# Shaping a minibinder against the divalent-cation tolerance protein CutA

Target sequence: MSITVYTTAPDEKSAETLAKEIVVAKLGSCCNFWPVRTIYSWEGELRDDTEHIILIKTSKKKFDDLEKYIVKNHPYSMPAIVSFPWDDSHKPFKDWVNNND

Starting binder sequence: GLSPRQRRLARDMLKIAEKILRGLEDEEAKRELRAVVEEARRVFEEAGDPRAVLKAMEKVRDVLKKHFDKLSASSAFGKMMFELRLVKFAHSLQ

The site on CutA combines aromatic and charged strand residues, including Tyr40, Trp42, Arg47, Asp49 and Glu51, with loops around Pro10 and Tyr76. The binder meets it mainly through helix 4, supported by helix 1.

All structures and outcomes here are computed, not measured. Each trial modifies the reference, the best design so far, and its edits carry forward only if they improve on it.

## Around target Ser77 and Arg47

Trial 1 makes Glu83→Lys and His91→Lys in helix 4, and predicted affinity slips. In the reference, Glu83 rests on target Tyr76 and hydrogen-bonds to target Ser77, while His91 engages target Asp11 and Lys13. The variant cannot be placed reliably, so its contacts are unknown and neither edit can be singled out.

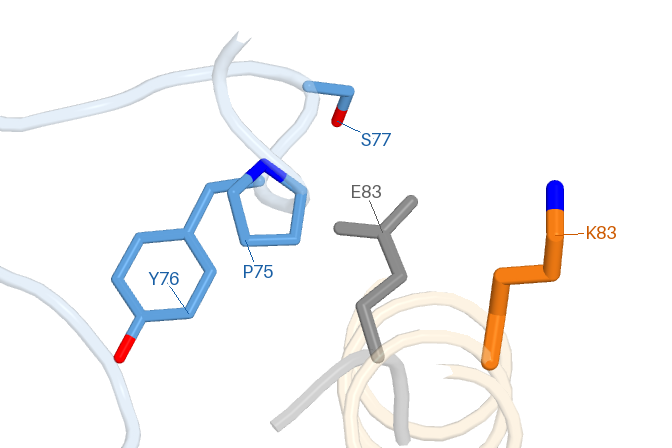
Glu83→Lys beside target Pro75, Tyr76 and Ser77, with the old side chain gray, the new one orange and target residues blue. Each close-up shows one of several predicted models, with close polar atoms joined by dashes; a bond that most other predictions lack is treated as absent in the text.

In trial 2, the helix 4 variant Ala76→Met is predicted to perform on par with the reference. Alanine only grazes target Met78, and the longer methionine finds no lasting partner. Binder Met81 also loses its packing against target Arg47, at no evident cost.

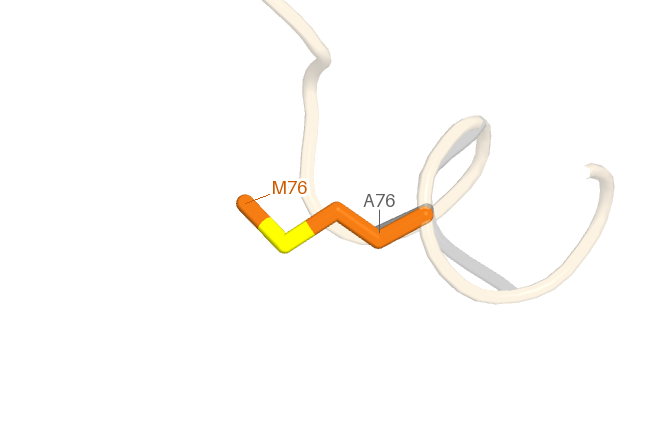
Ala76→Met, with no target residue near enough to be drawn.

After Asp12→Ser in helix 1 and Phe68→Met in helix 3, computed affinity holds in trial 3. Serine gives up a salt bridge to target Arg47, position 68 loses a glancing contact with target Ser77, and binder Met80 gains packing against target Met78. The bridge appears dispensable in this setting.

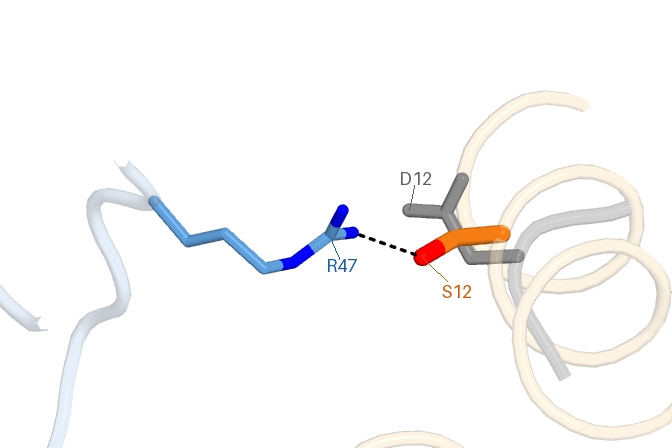
Asp12→Ser beside target Arg47.

## The middle of helix 4

Trial 4 tests Met81→Pro, and the predicted effect is favorable. Methionine lies against target Tyr40, Trp42 and Arg47, whereas proline merely brushes Tyr40, which binder Met80 now reaches. Proline usually strains a helix, and the contacts do not readily explain the gain. This variant becomes the reference.

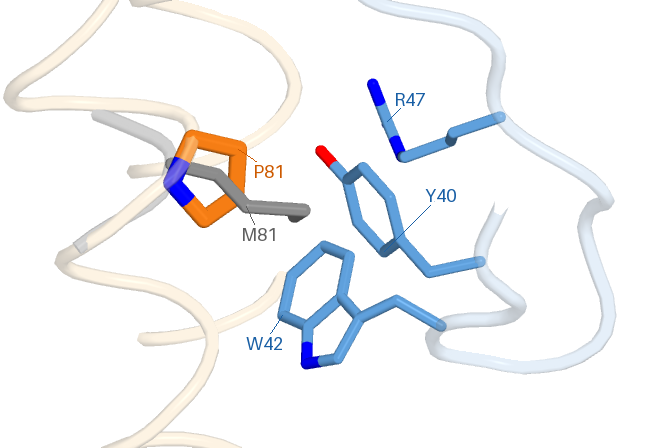
Met81→Pro beside target Tyr40, Trp42 and Arg47.

In trial 5, modelled binding of the Leu84→Arg variant parallels the reference. Arginine keeps leucine's packing against target Pro10, Asp49, Glu51 and Tyr76, adding salt bridges to the acids and a hydrogen bond to the tyrosine. The cost of burying charge may cancel these gains, as may binder Met80 leaving target Tyr40. Leucine stays.

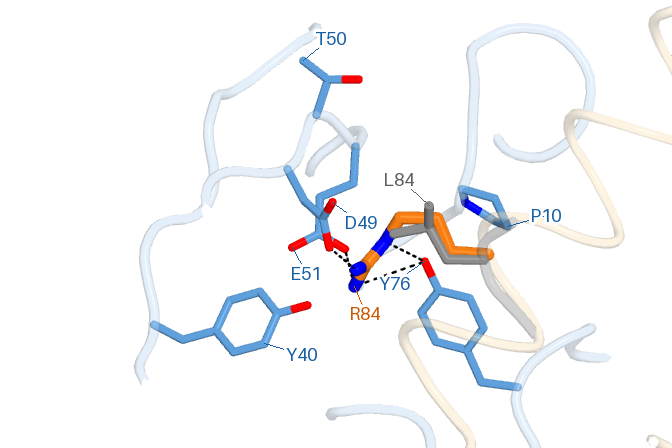
Leu84→Arg among target Pro10, Asp49, Glu51 and Tyr76.

With Met80→Arg and Leu84→Arg installed in trial 6, the design is expected to be a superior binder. Arg84 repeats its polar contacts. Arg80 stays against target Tyr76 but trades target Tyr40 for Met78, hydrogen-bonding to that residue's backbone. Because Leu84→Arg alone is neutral, the gain points to Arg80, by itself or in partnership with Arg84. Both enter the reference.

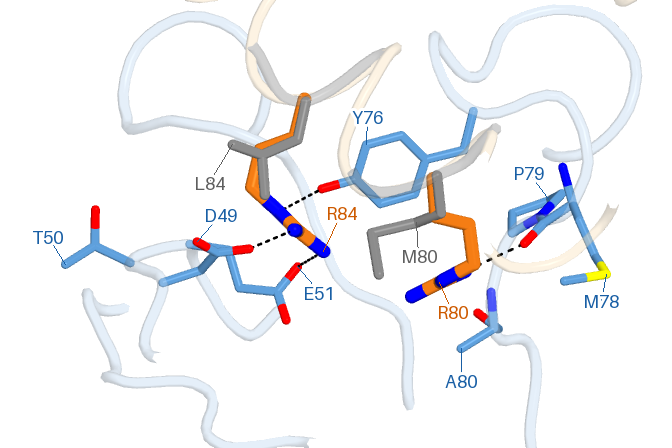
Met80→Arg and Leu84→Arg among target Asp49, Glu51, Tyr76 and Met78.

Where Ala76→Ser and Pro81→Glu are made, in trial 7, predicted affinity falls. Serine, like alanine, only skims target Met78. Glu81 packs and hydrogen-bonds with target Tyr40 but brings negative charge near target Asp49, and binder Glu83 and Arg84 lose some packing. Repulsion is a plausible cause, although the edits are not tested separately.

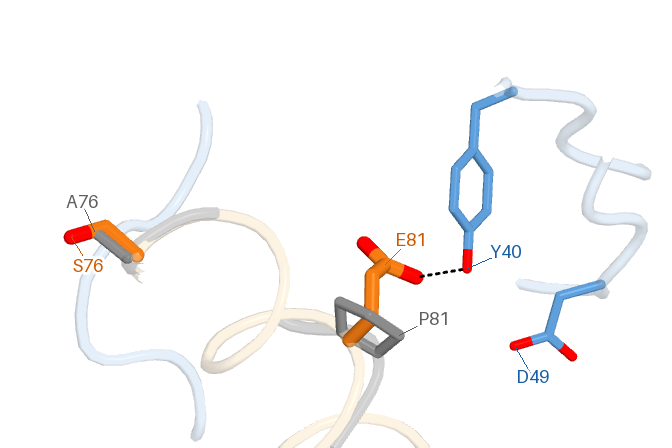
Pro81→Glu and Ala76→Ser, with target Tyr40 and Asp49.

## The two ends of helix 4

In trial 8, the variant with Val87→Tyr and His91→Arg is predicted to perform worse than the reference. Tyrosine keeps valine's contacts with target Pro10 and Pro75 and extends to target Asp11 and Ser14. Arginine replaces histidine's hydrogen bond to Asp11 with a salt bridge. However, binder Gln94 loses its hydrogen bond to target Lys13, and Arg84 its packing against target Glu51, suggesting that the added bulk unsettles neighbors.

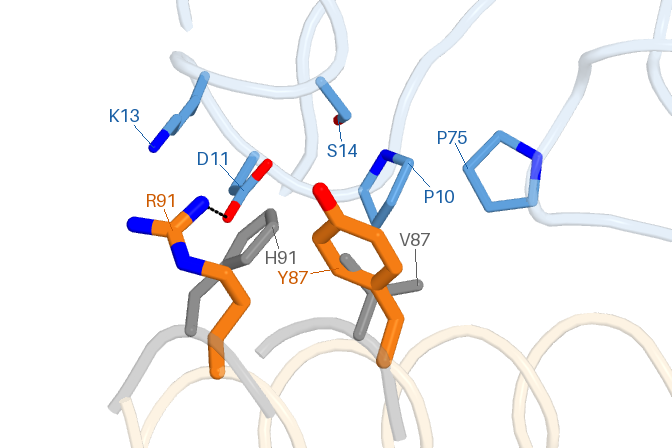
Val87→Tyr and His91→Arg among target Pro10, Asp11, Lys13, Ser14 and Pro75.

As a result of Phe77→Met in trial 9, computed affinity decreases sharply. The phenyl ring, early in helix 4, nestles against target Tyr40, Trp42 and Met78; methionine retains only Met78. Binder Ser74 also loses a hydrogen bond to Trp42. A flat, rigid ring probably fits this aromatic patch as a flexible chain cannot.

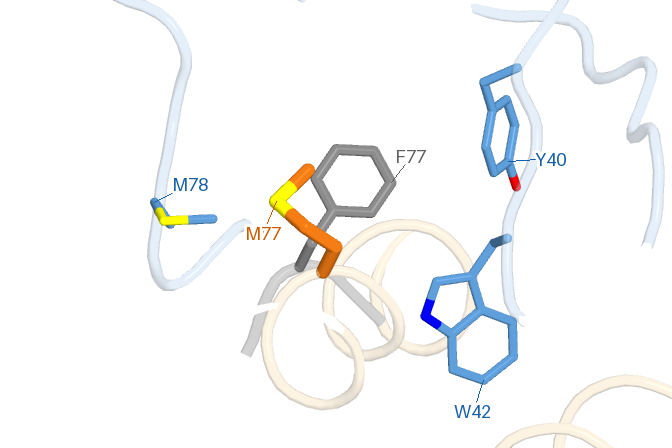
Phe77→Met beside target Tyr40, Trp42 and Met78.

Trial 10 evaluates Ser74→Thr with His91→Pro, and the prediction is strongly unfavorable. Threonine keeps the backbone hydrogen bond to target Trp42 and leans against that residue, but loses serine's other hydrogen bonds to target Trp42 and Glu43. Proline abandons target Asp11 and Lys13 and may distort the helix. Either edit could account for the drop.

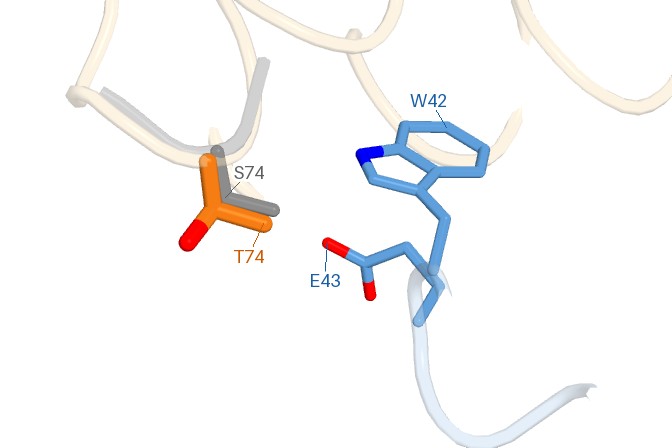
Ser74→Thr beside target Trp42 and Glu43.

## The target's acidic and aromatic patches

In trial 11, the Arg80→Glu variant underperforms the reference in modelled binding. Glutamate still touches target Tyr76 but loses the packing and backbone hydrogen bond with target Met78. It also sits near target Glu51, so charge repulsion probably compounds the loss of a hydrogen-bond donor.

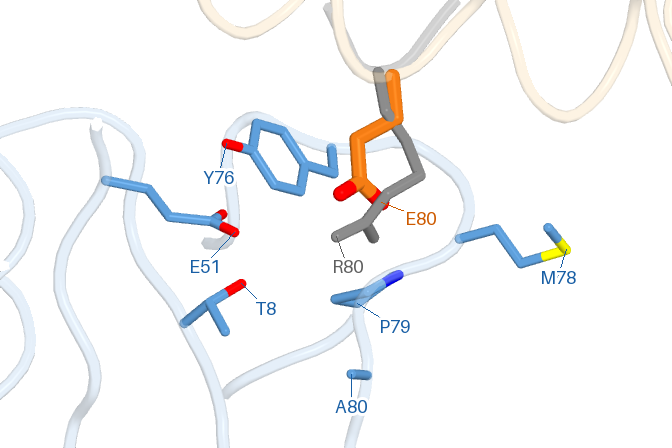
Arg80→Glu among target Thr8, Glu51, Tyr76 and Met78.

With Phe68→Leu and Phe77→Met, trial 12 is expected to give an inferior binder. Position 68 has no stable target contact before or after, while Met77 again lets go of target Tyr40 and Trp42. The contacts do not explain why the penalty is milder than for Phe77→Met alone.

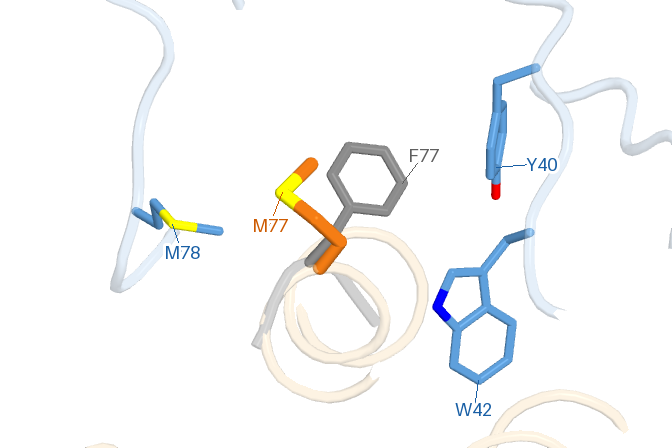
Phe77→Met with target Tyr40, Trp42 and Met78.

Where Arg84→Phe is made, in trial 13, predicted affinity drops steeply. The ring covers much the same surface but forfeits the salt bridges to target Asp49 and Glu51 and the hydrogen bond to target Tyr76. Binder Lys88 also loses a hydrogen bond to target Thr50. Since leucine matches arginine in trial 5, lost charge may not be the whole reason: a bulky ring may fit poorly against these acids.

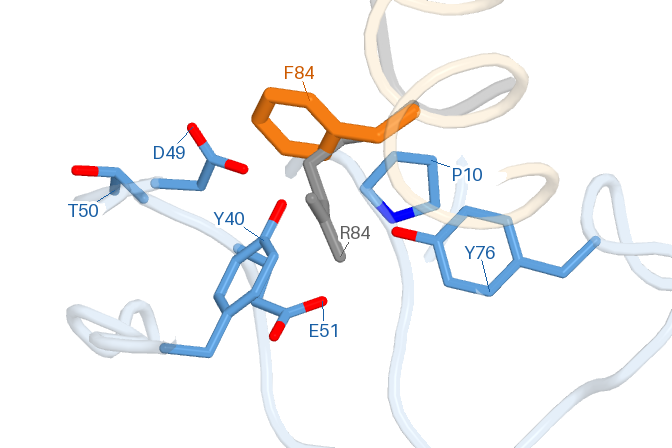
Arg84→Phe among target Pro10, Asp49, Thr50, Glu51 and Tyr76.

Following Phe77→Asn and Pro81→Val in trial 14, computed affinity decreases greatly. Valine settles against target Tyr40, but the small, polar asparagine leaves that residue and hardly reaches target Trp42 and Met78. New salt bridges elsewhere do not compensate. The result fits a need for the ring at 77, though valine may contribute.

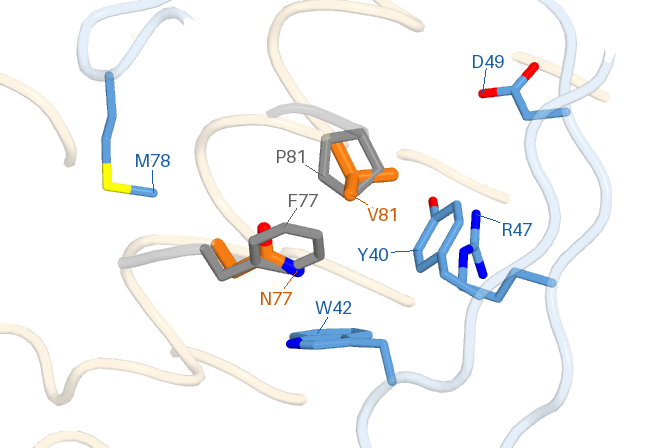
Phe77→Asn and Pro81→Val among target Tyr40, Trp42, Arg47, Asp49 and Met78.

## Around target Pro10 and Asp11

Trial 15 tests Val87→Tyr alone, and the predicted effect is unfavorable. Both side chains lie against target Pro10 and Pro75, so the contacts offer no clear cause. Compact valine may simply fit these prolines better.

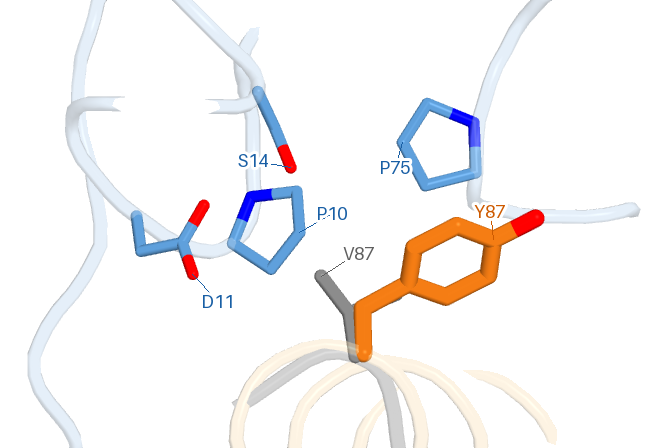
Val87→Tyr beside target Pro10, Asp11, Ser14 and Pro75.

In trial 16, modelled binding of the His91→Phe variant falls far short of the reference. Phenylalanine touches target Asp11 and Lys13 but cannot make histidine's hydrogen bond to Asp11, and binder Gln94 loses its bond to Lys13. Histidine's polar ring nitrogens therefore seem to matter more than its aromatic character.

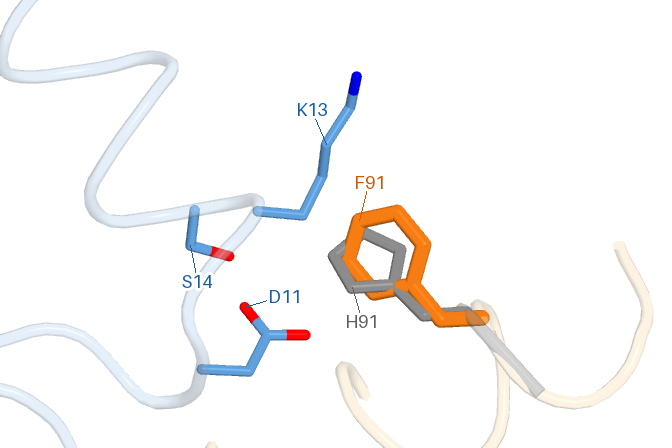
His91→Phe beside target Asp11, Lys13 and Ser14.

## The flanks of helix 4

With Lys79→Leu and Pro81→Met installed in trial 17, the design is predicted to be a superior binder. Leucine exchanges a hydrogen bond to target Ser77 for packing, joined there by binder Phe68. Met81 regains target Tyr40, Trp42 and Arg47, while Arg80 gains a hydrogen bond to target Thr8 and loses packing against target Met78.

Broader nonpolar contact may explain the gain. Yet proline beats methionine in trial 4, so either the preference at 81 depends on its neighbors or Leu79 supplies the benefit. Both edits enter the reference.

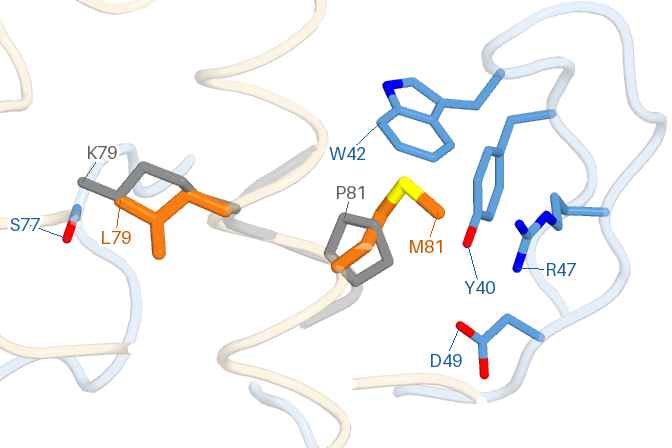
Lys79→Leu and Pro81→Met among target Tyr40, Trp42, Arg47 and Ser77.

In trial 18, the variant with Phe68→Val and Lys88→Leu is predicted to perform worse than the reference. The shorter valine loses contact with target Ser77. Leucine cannot form lysine's hydrogen bonds to target Thr50 and instead rests on target Asp11. Binder Arg84 also loses its polar links to target Glu51 and Tyr76. Either edit may contribute.

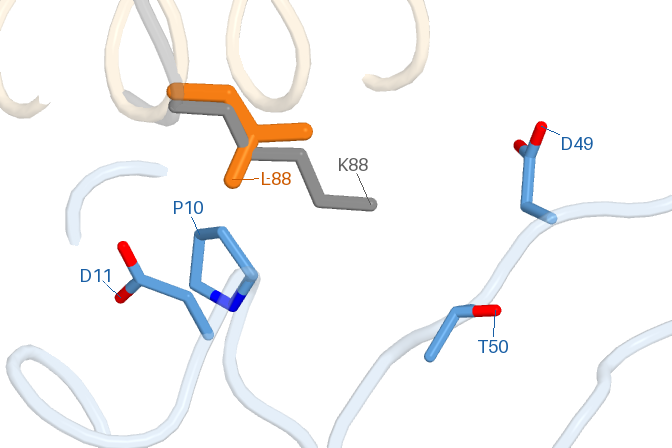
Lys88→Leu among target Pro10, Asp11, Asp49 and Thr50.

## The whole interface

The best design comes from trial 17 and is predicted to bind far better than the start. It carries Lys79→Leu, Met80→Arg and Leu84→Arg, with position 81 back at methionine.

Final binder sequence: GLSPRQRRLARDMLKIAEKILRGLEDEEAKRELRAVVEEARRVFEEAGDPRAVLKAMEKVRDVLKKHFDKLSASSAFGLRMFERRLVKFAHSLQ

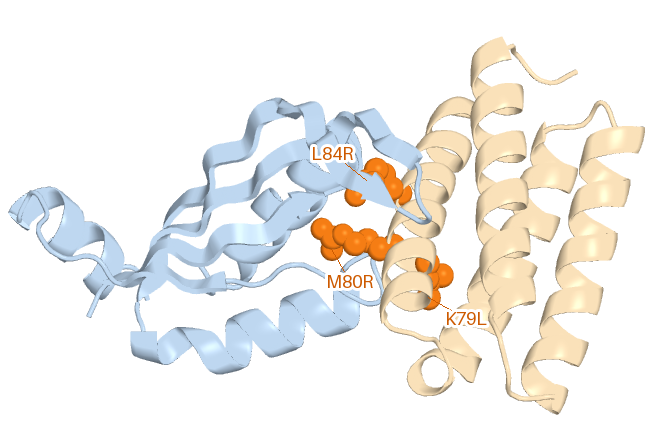
The final complex, with the target pale blue, the binder pale orange and side chains that differ from the start as orange spheres.

The predictions favor a helix 4 that matches each patch of CutA in turn. Binder Phe77 supplies a ring for target Tyr40 and Trp42, and His91 a polar partner for target Asp11. Arginines at 80 and 84 together serve the target's Met78 backbone and its acids Asp49 and Glu51. Compact valine suits 87, and Leu79 and Met81 are favored as a pair. The hydrogen-bonding Ser74, Glu83 and Lys88 look worth keeping, although each is changed only alongside another residue.

The predictions disfavor removing the ring at 77, placing acids at 80 or probably 81, putting large aromatics at 84 or 87, and making 91 nonpolar. They also caution that an added salt bridge does not by itself improve a design.